# A nanobody meets a ComEA family protein

The surface this nanobody covers is a patch of helices and neighbouring loops, where polar and charged side chains mingle with hydrophobic ones. It belongs to a ComEA family DNA-binding protein from Bacillales.

Target sequence: MTQNDDNNKSGHSKSLNSSSTNKVNINTASETELLKIPGVGPTKVREIIDYRQKNNTFHSIEDLKNIKGIGDKTFERIKEYVTT

Starting nanobody: EVQLLESGGGLVQAGDSLRLSCAASGRTDSIEAMGWFRQAPGKEREFVAAIYGLLGTTYYADSVKGRFTISRDNAKNTVYLQMNSLKPEDTAIYYCAALVRPTSRPVSDPRAYDYWGQGTQVTVSS

Predicted complex (target, then binder):
């Protein structure tokens, strides 16, 4: 078997690639995909989904700082894993 | 590949309650959100309520907040719309919809949804 099954052990998703091609789109990602972002749990996922509904879209990843529980420090940690 | 079947519509008096059901079948594991929309004669289809994801976050149109409640039974792949304190303005065909494909559209936008039921008529007389 090939060794390219690094997602196969999916219980450890904190190894998300930070390249732009593997970033999680915060406007279109499913709830399950959002939960894979390191440091983003169910509470933040609900807030992200809620933001989409109320504000239509995130216009840039910096809009994540409008989410309760995502301040400057949290944003700096997650910004390399997300895109719009 | 998702089929939606609404039930529970009917003719009621203003102030009455009614519960709509939407049973989903087919590839229900792909459903990200379920929504209710309604369309009165001569009007555009309008958002009523939605329930999103496994976490089950709910959203309501302002016109129905406090009167309508969306809920879900995951074991039955069924969503419900409990409609209390019905008004003649609530008269419409009610449609169930399923969101499957990734989208940036909000759950209030009917264009976000990939599958639709046939609709059930709700008529509220004064």
């Amino acid at each position: 078997m090939t060794q390219n099954d690094d997602n196969n052990k999916s219980g450890h998703s904190k190894s998300l690639n930070s390249s732009s091609t593997n970033k999680v789109n915060i406007n279109t990602a499913s709830e399950t995909e959002l939960l894979k972002i390191p440091g983003v749990g169910p509470t933040k996922v609900r807030e992200i989904i809620d933001y989409r509904q109320k504000n239509n879209t995130f216009h840039s990843i910096e809009d994540l700082k409008n989410i309760k529980g995502i301040g400057d420090k949290t944003f700096e940690r997650i910004k390399e894993y997300v895109t719009t | 590949e998702v089929q939606l079947l609404e039930s529970g519509g009917g003719l009621v008096q203003a102030g009455d309650s009614l519960r709509l059901s939407c049973a989903a079948s087919g590839r229900t594991d792909s459903i990200e959100a379920m929504g209710w929309f309604r369309q009165a004669p001569g009007k555009e289809r309008e958002f009523v309520a939605a329930i999103y994801g496994l976490l089950g976050t709910t959203y309501y149109a302002d016109s129905v907040k406090g009167r309508f409640t969306i809920s879900r039974d995951n074991a039955k792949n069924t969503v419900y719309l409990q409609m209390n304190s019905l008004k003649p303005e609530d008269t419409a065909i009610y449609y169930c919809a399923a969101l499957v494909r990734p989208t940036s559209r909000p759950v209030s936008d009917p264009r976000a949804y990939d599958y639709w039921g046939q609709g059930t008529q709700v008529t509220v007389s004064s």

Every structure and every substitution's effect here is computed, not measured. Numbering runs sequentially along each chain. Substitutions are always in the binder and are made on the incumbent, the best design so far.

## 1. E32->D + S104->R

In CDR1, E32 rests on target S30 and hydrogen-bonds to the target's E31 backbone; in CDR3, S104 meets target N27. What if we shorten the first and enlarge the second?

Prediction: The pair is expected to reduce affinity, so the starting design stays. No reliable pose emerges to tell us which substitution is responsible.

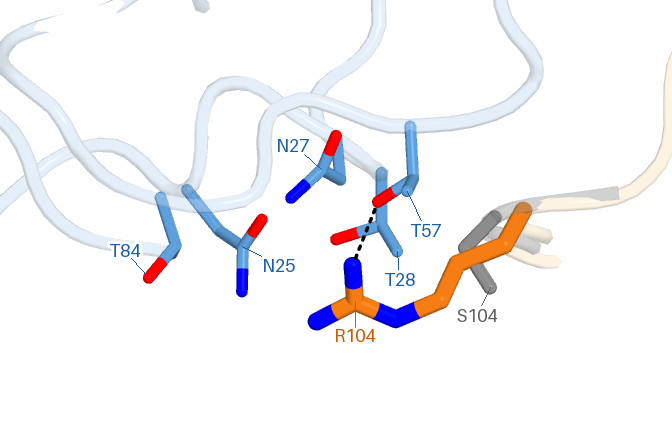
S104->R near target N27 and T28, with the old side chain gray, the new one orange and target residues blue. Only one of the repeated predictions is pictured each time, with dashes for its possible hydrogen bonds; a bond that most other predictions lack is treated as absent in the text.

## 2. L55->V + S104->T

CDR2's L55 lies against target E31 and P42, bonding to that glutamate through its backbone, while binder S104 contacts target N27. How do two beta-branched replacements fare?

Prediction: Reduced affinity is expected. The binding geometry is uncertain, though valine may lack leucine's reach.

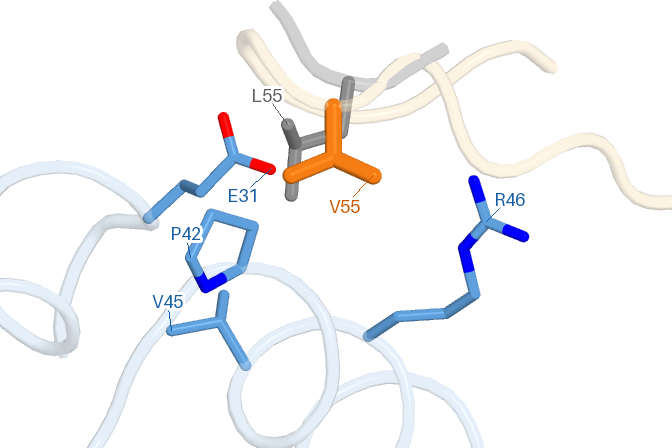
L55->V beside target E31, P42, V45 and R46.

## 3. T57->N

T57 in CDR2 only grazes target R46 and D50. Does an amide here make a difference?

Prediction: It is expected to enhance affinity greatly, and this design becomes the incumbent. N57 packs against target R46 and hydrogen-bonds to its backbone, while binder L55 gains contact with target V45. Asparagine's polar atoms extend farther than threonine's, which probably lets it reach the helix and settle the loop.

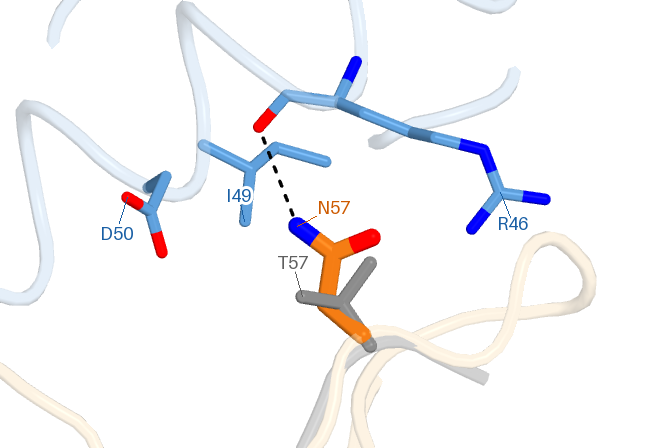
T57->N beside target R46, I49 and D50.

## 4. E32->S + L55->F

Binder E32 holds target S30 and E31, and binder L55 now nestles among target E31, P42, V45 and R46. What follows from trading the acid for serine and the leucine for a ring?

Prediction: We expect sharply reduced affinity. The pose is unresolved; serine may be too short, phenylalanine too bulky, or both.

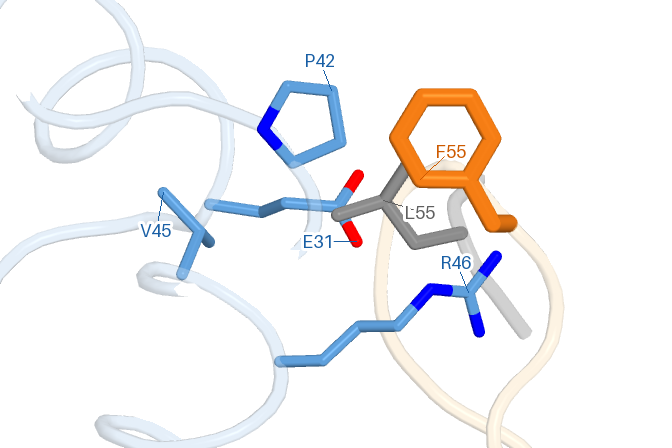
L55->F laid onto the earlier pose, among target E31, P42, V45 and R46.

## 5. P102->V + P106->I

In CDR3, P102 brushes target T28 and P106 leans on target Q53. What happens when both prolines go?

Prediction: Their replacement is expected to reduce affinity greatly. There is no dependable pose to inspect, but proline restricts the backbone, so the loop may lose its shape.

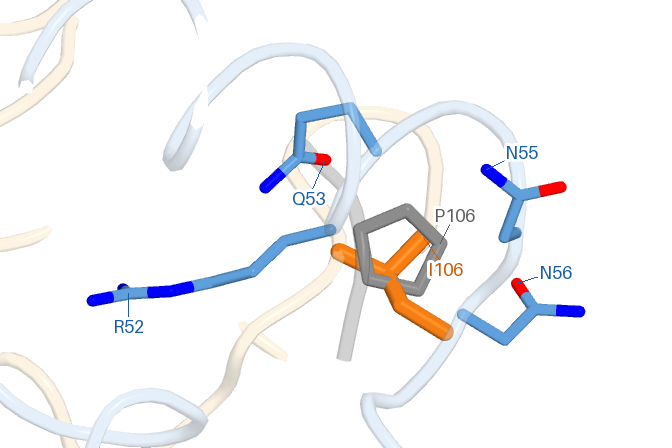
P106->I near target R52, Q53, N55 and N56.

## 6. E32->D

Binder E32 still lies on target S30 and bonds to the target's E31 backbone. Does one methylene matter if the charge stays?

Prediction: This alone is expected to reduce affinity substantially. D32 merely skims target S30 and loses the hydrogen bond, suggesting that the position depends on reach.

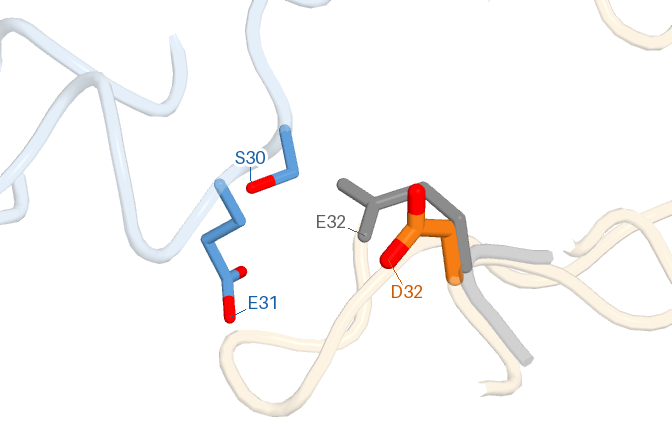
E32->D beside target S30 and E31.

## 7. L55->V + T103->L

Binder L55 contacts target E31, P42, V45 and R46, whereas CDR3's T103 hardly meets target N27 and T28. Suppose we shrink one and make the other greasier?

Prediction: A large reduction in affinity is expected, and the binder cannot be placed with confidence. Valine again accompanies a loss, but neither design containing it isolates its effect.

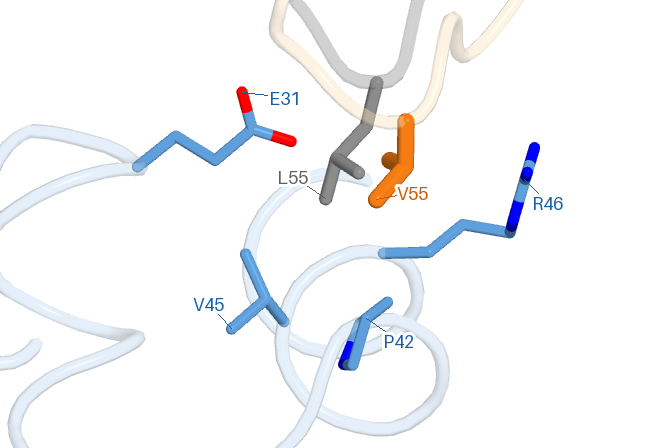
L55->V among target E31, P42, V45 and R46.

## 8. Y52->F + N57->E

CDR2's Y52 covers target I49 and hydrogen-bonds to target R52; binder N57 bonds to the target's R46 backbone. What comes of removing a hydroxyl and adding an acid?

Prediction: Together they are expected to reduce affinity steeply. No trustworthy contacts are available, but phenylalanine cannot make tyrosine's hydrogen bond, and glutamate cannot donate one to a backbone carbonyl. Either might matter.

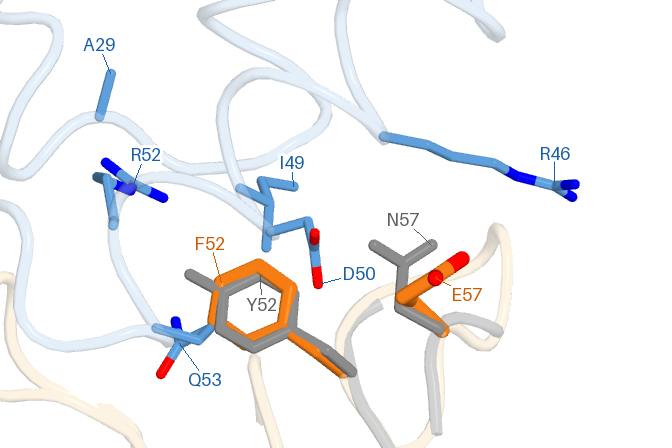
Y52->F + N57->E near target R46, I49, D50 and R52.

## 9. Y59->K

Y59 in CDR2 hydrogen-bonds to target D50 and lies across target D50 and Q53. How does a positive charge do beside that aspartate?

Prediction: Lysine is expected to reduce affinity greatly, leaving the pose in doubt. A possible salt bridge apparently cannot replace tyrosine's broad ring and firmly positioned hydroxyl.

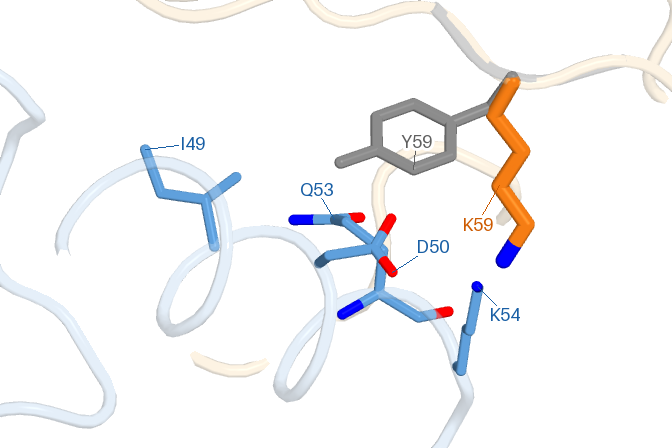
Y59->K laid onto the earlier pose, near target I49, D50, Q53 and K54.

## 10. P102->G

Binder P102 makes only glancing contact with target T28. What does the most flexible residue do here?

Prediction: Glycine is expected to reduce affinity. The glancing contact persists, but binder L55 loses its backbone hydrogen bond to target R46. Perhaps a looser CDR3 shifts how the whole binder sits.

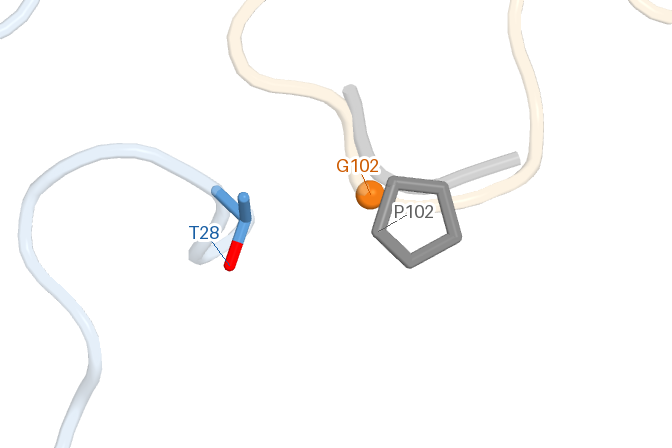
P102->G beside target T28.

## 11. T103->Q + V107->Y

Binder T103 skirts target N27 and T28, while CDR3's V107 presses on target Q53 and bonds to it through the binder's backbone. What if both grow?

Prediction: Affinity is expected to be much reduced. Without a credible pose, crowding by tyrosine at target Q53 is only a guess.

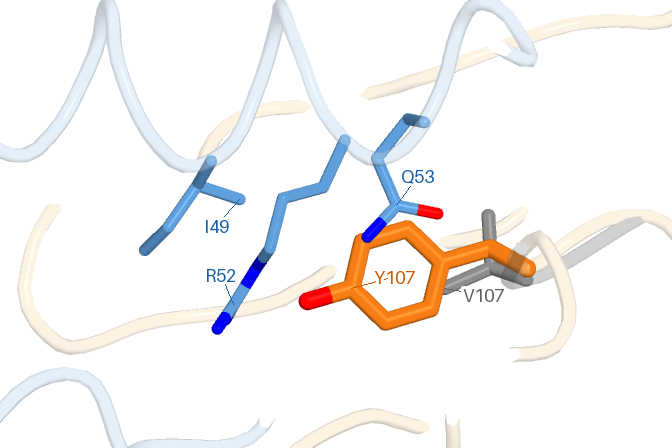
V107->Y laid onto the earlier pose, near target I49, R52 and Q53.

## 12. G53->Y + L55->E

CDR2's G53 scarcely reaches target E31; binder L55 sits among target E31, P42, V45 and R46. How are a ring and an acid received?

Prediction: They are expected to reduce affinity severely. The arrangement is uncertain, but the acid may clash with the charge of target E31, and tyrosine may lack room.

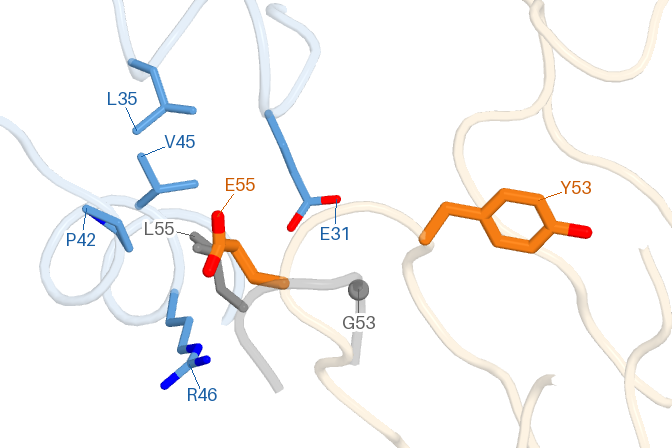
G53->Y + L55->E near target E31, L35, P42, V45 and R46.

## 13. L55->R

Binder L55 touches both the acidic target E31 and the basic target R46, along with target P42 and V45. What about a positive side chain?

Prediction: Here we expect greatly reduced affinity. R55 keeps its contacts with target E31 and P42 but loses target V45 and R46, and binder N57 loses its bond to the target backbone. Arginine probably suits the hydrophobic patch poorly and may repel target R46.

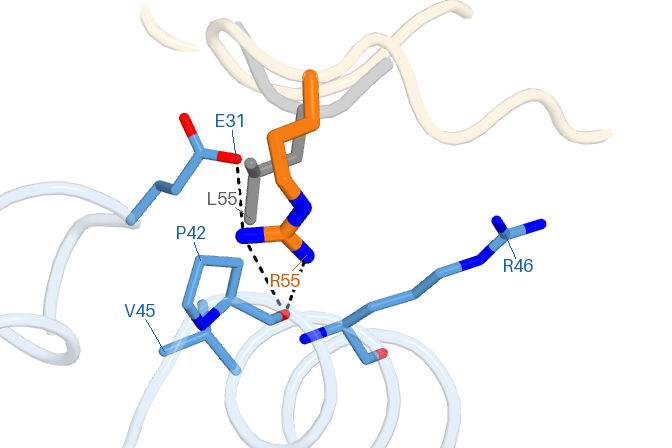
L55->R among target E31, P42, V45 and R46.

## 14. Y52->L + Y59->Q

Binder Y52 engages target I49 and R52, and binder Y59 engages target D50 and Q53. What happens without either ring?

Prediction: The exchange is expected to reduce affinity heavily. No pose is convincing, though lost aromatic packing is a plausible cause.

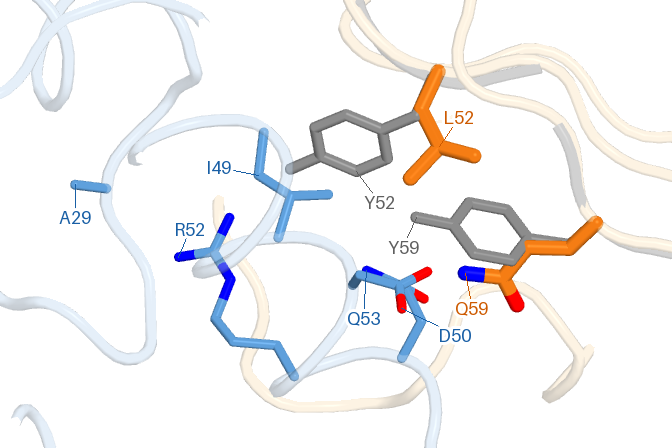
Y52->L + Y59->Q laid onto the earlier pose, near target I49, D50, R52 and Q53.

## 15. G53->V + S104->R

Binder G53 lightly touches target E31, and binder S104 now just brushes target N27 and T28. What do larger side chains bring?

Prediction: The pair is expected to enhance affinity and is carried into the incumbent. R104 lies against target N27, while V53 still only grazes target E31. Binder Y52 gains packing with target E31 and a hydrogen bond to target Q53, although binder E32 now sits near the like charge of target E31.

Arginine's reach or a valine-stiffened CDR2 could be responsible; neither is tested alone. The loss in design 1, which also contains R104, may well come from E32->D.

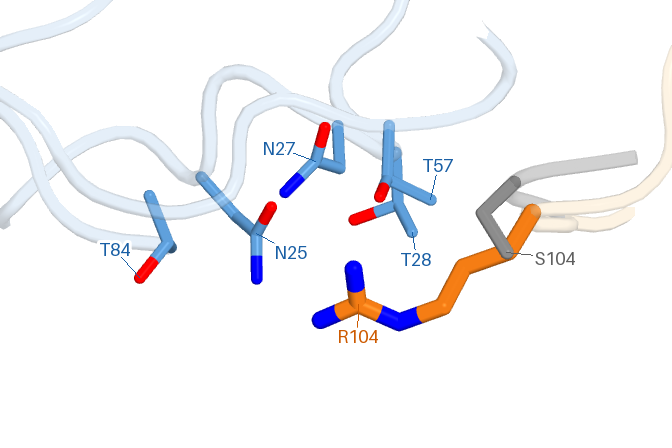
S104->R near target N25, N27, T28 and T84.

## 16. N57->T + P106->S

Binder N57 bonds to the target's R46 backbone and rests on target R46 and I49; binder P106 now hardly contacts target Q53. What if both carry hydroxyls?

Prediction: Strongly reduced affinity is expected, so the incumbent stays. S106 hydrogen-bonds to target Q53 and binder L54 gains contact with target T32, but binder T57 only skims target E31 and R46. Binder Y59 picks up target I49 and shifts its hydrogen bond to the backbone of target D50. Given design 3, losing asparagine is the likeliest cause.

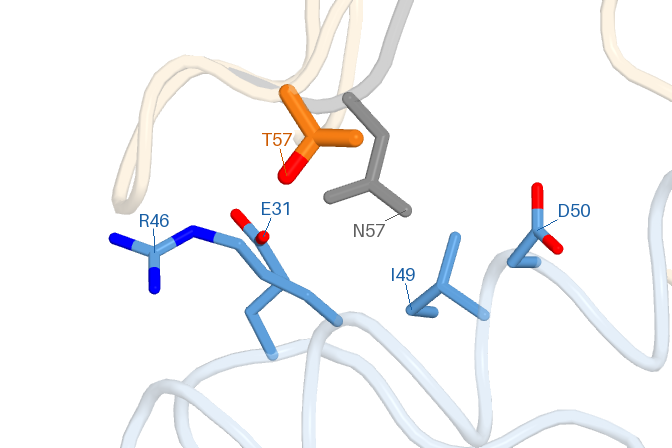
N57->T near target E31, R46, I49 and D50.

## What does this target want?

Design 15 is the best overall, carrying G53->V + T57->N + S104->R. Its interface is confidently modelled, and its predicted affinity is far above the starting nanobody's.

Final nanobody: EVQLLESGGGLVQAGDSLRLSCAASGRTDSIEAMGWFRQAPGKEREFVAAIYVLLGNTYYADSVKGRFTISRDNAKNTVYLQMNSLKPEDTAIYYCAALVRPTRRPVSDPRAYDYWGQGTQVTVSS

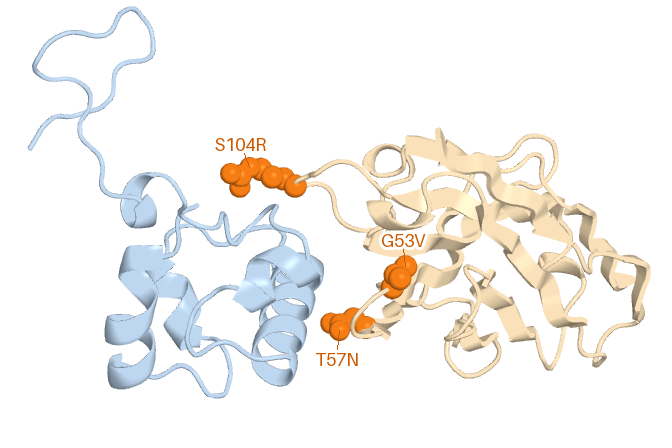
The final complex, with the target pale blue, the binder pale orange and side chains that differ from the start as orange spheres.

The predictions favor an interface carried largely by CDR2. They call for leucine at binder position 55 against target P42 and V45, asparagine at 57 to reach the target's R46 backbone, and tyrosine at 59 across target D50 and Q53. In CDR1, position 32 prefers glutamate's length for bonding to the target's E31 backbone. Binder Y52, L54 and V107 add packing and hydrogen bonds, though none is tested alone, and binder V53 and R104 are favored as a pair.

The predictions argue against shortening binder E32, putting a charge at 55 or lysine at 59, returning 57 to threonine, and replacing the CDR3 prolines at 102 and 106. On this surface they favor close packing and well-placed hydrogen bonds over simply matching a nearby charge.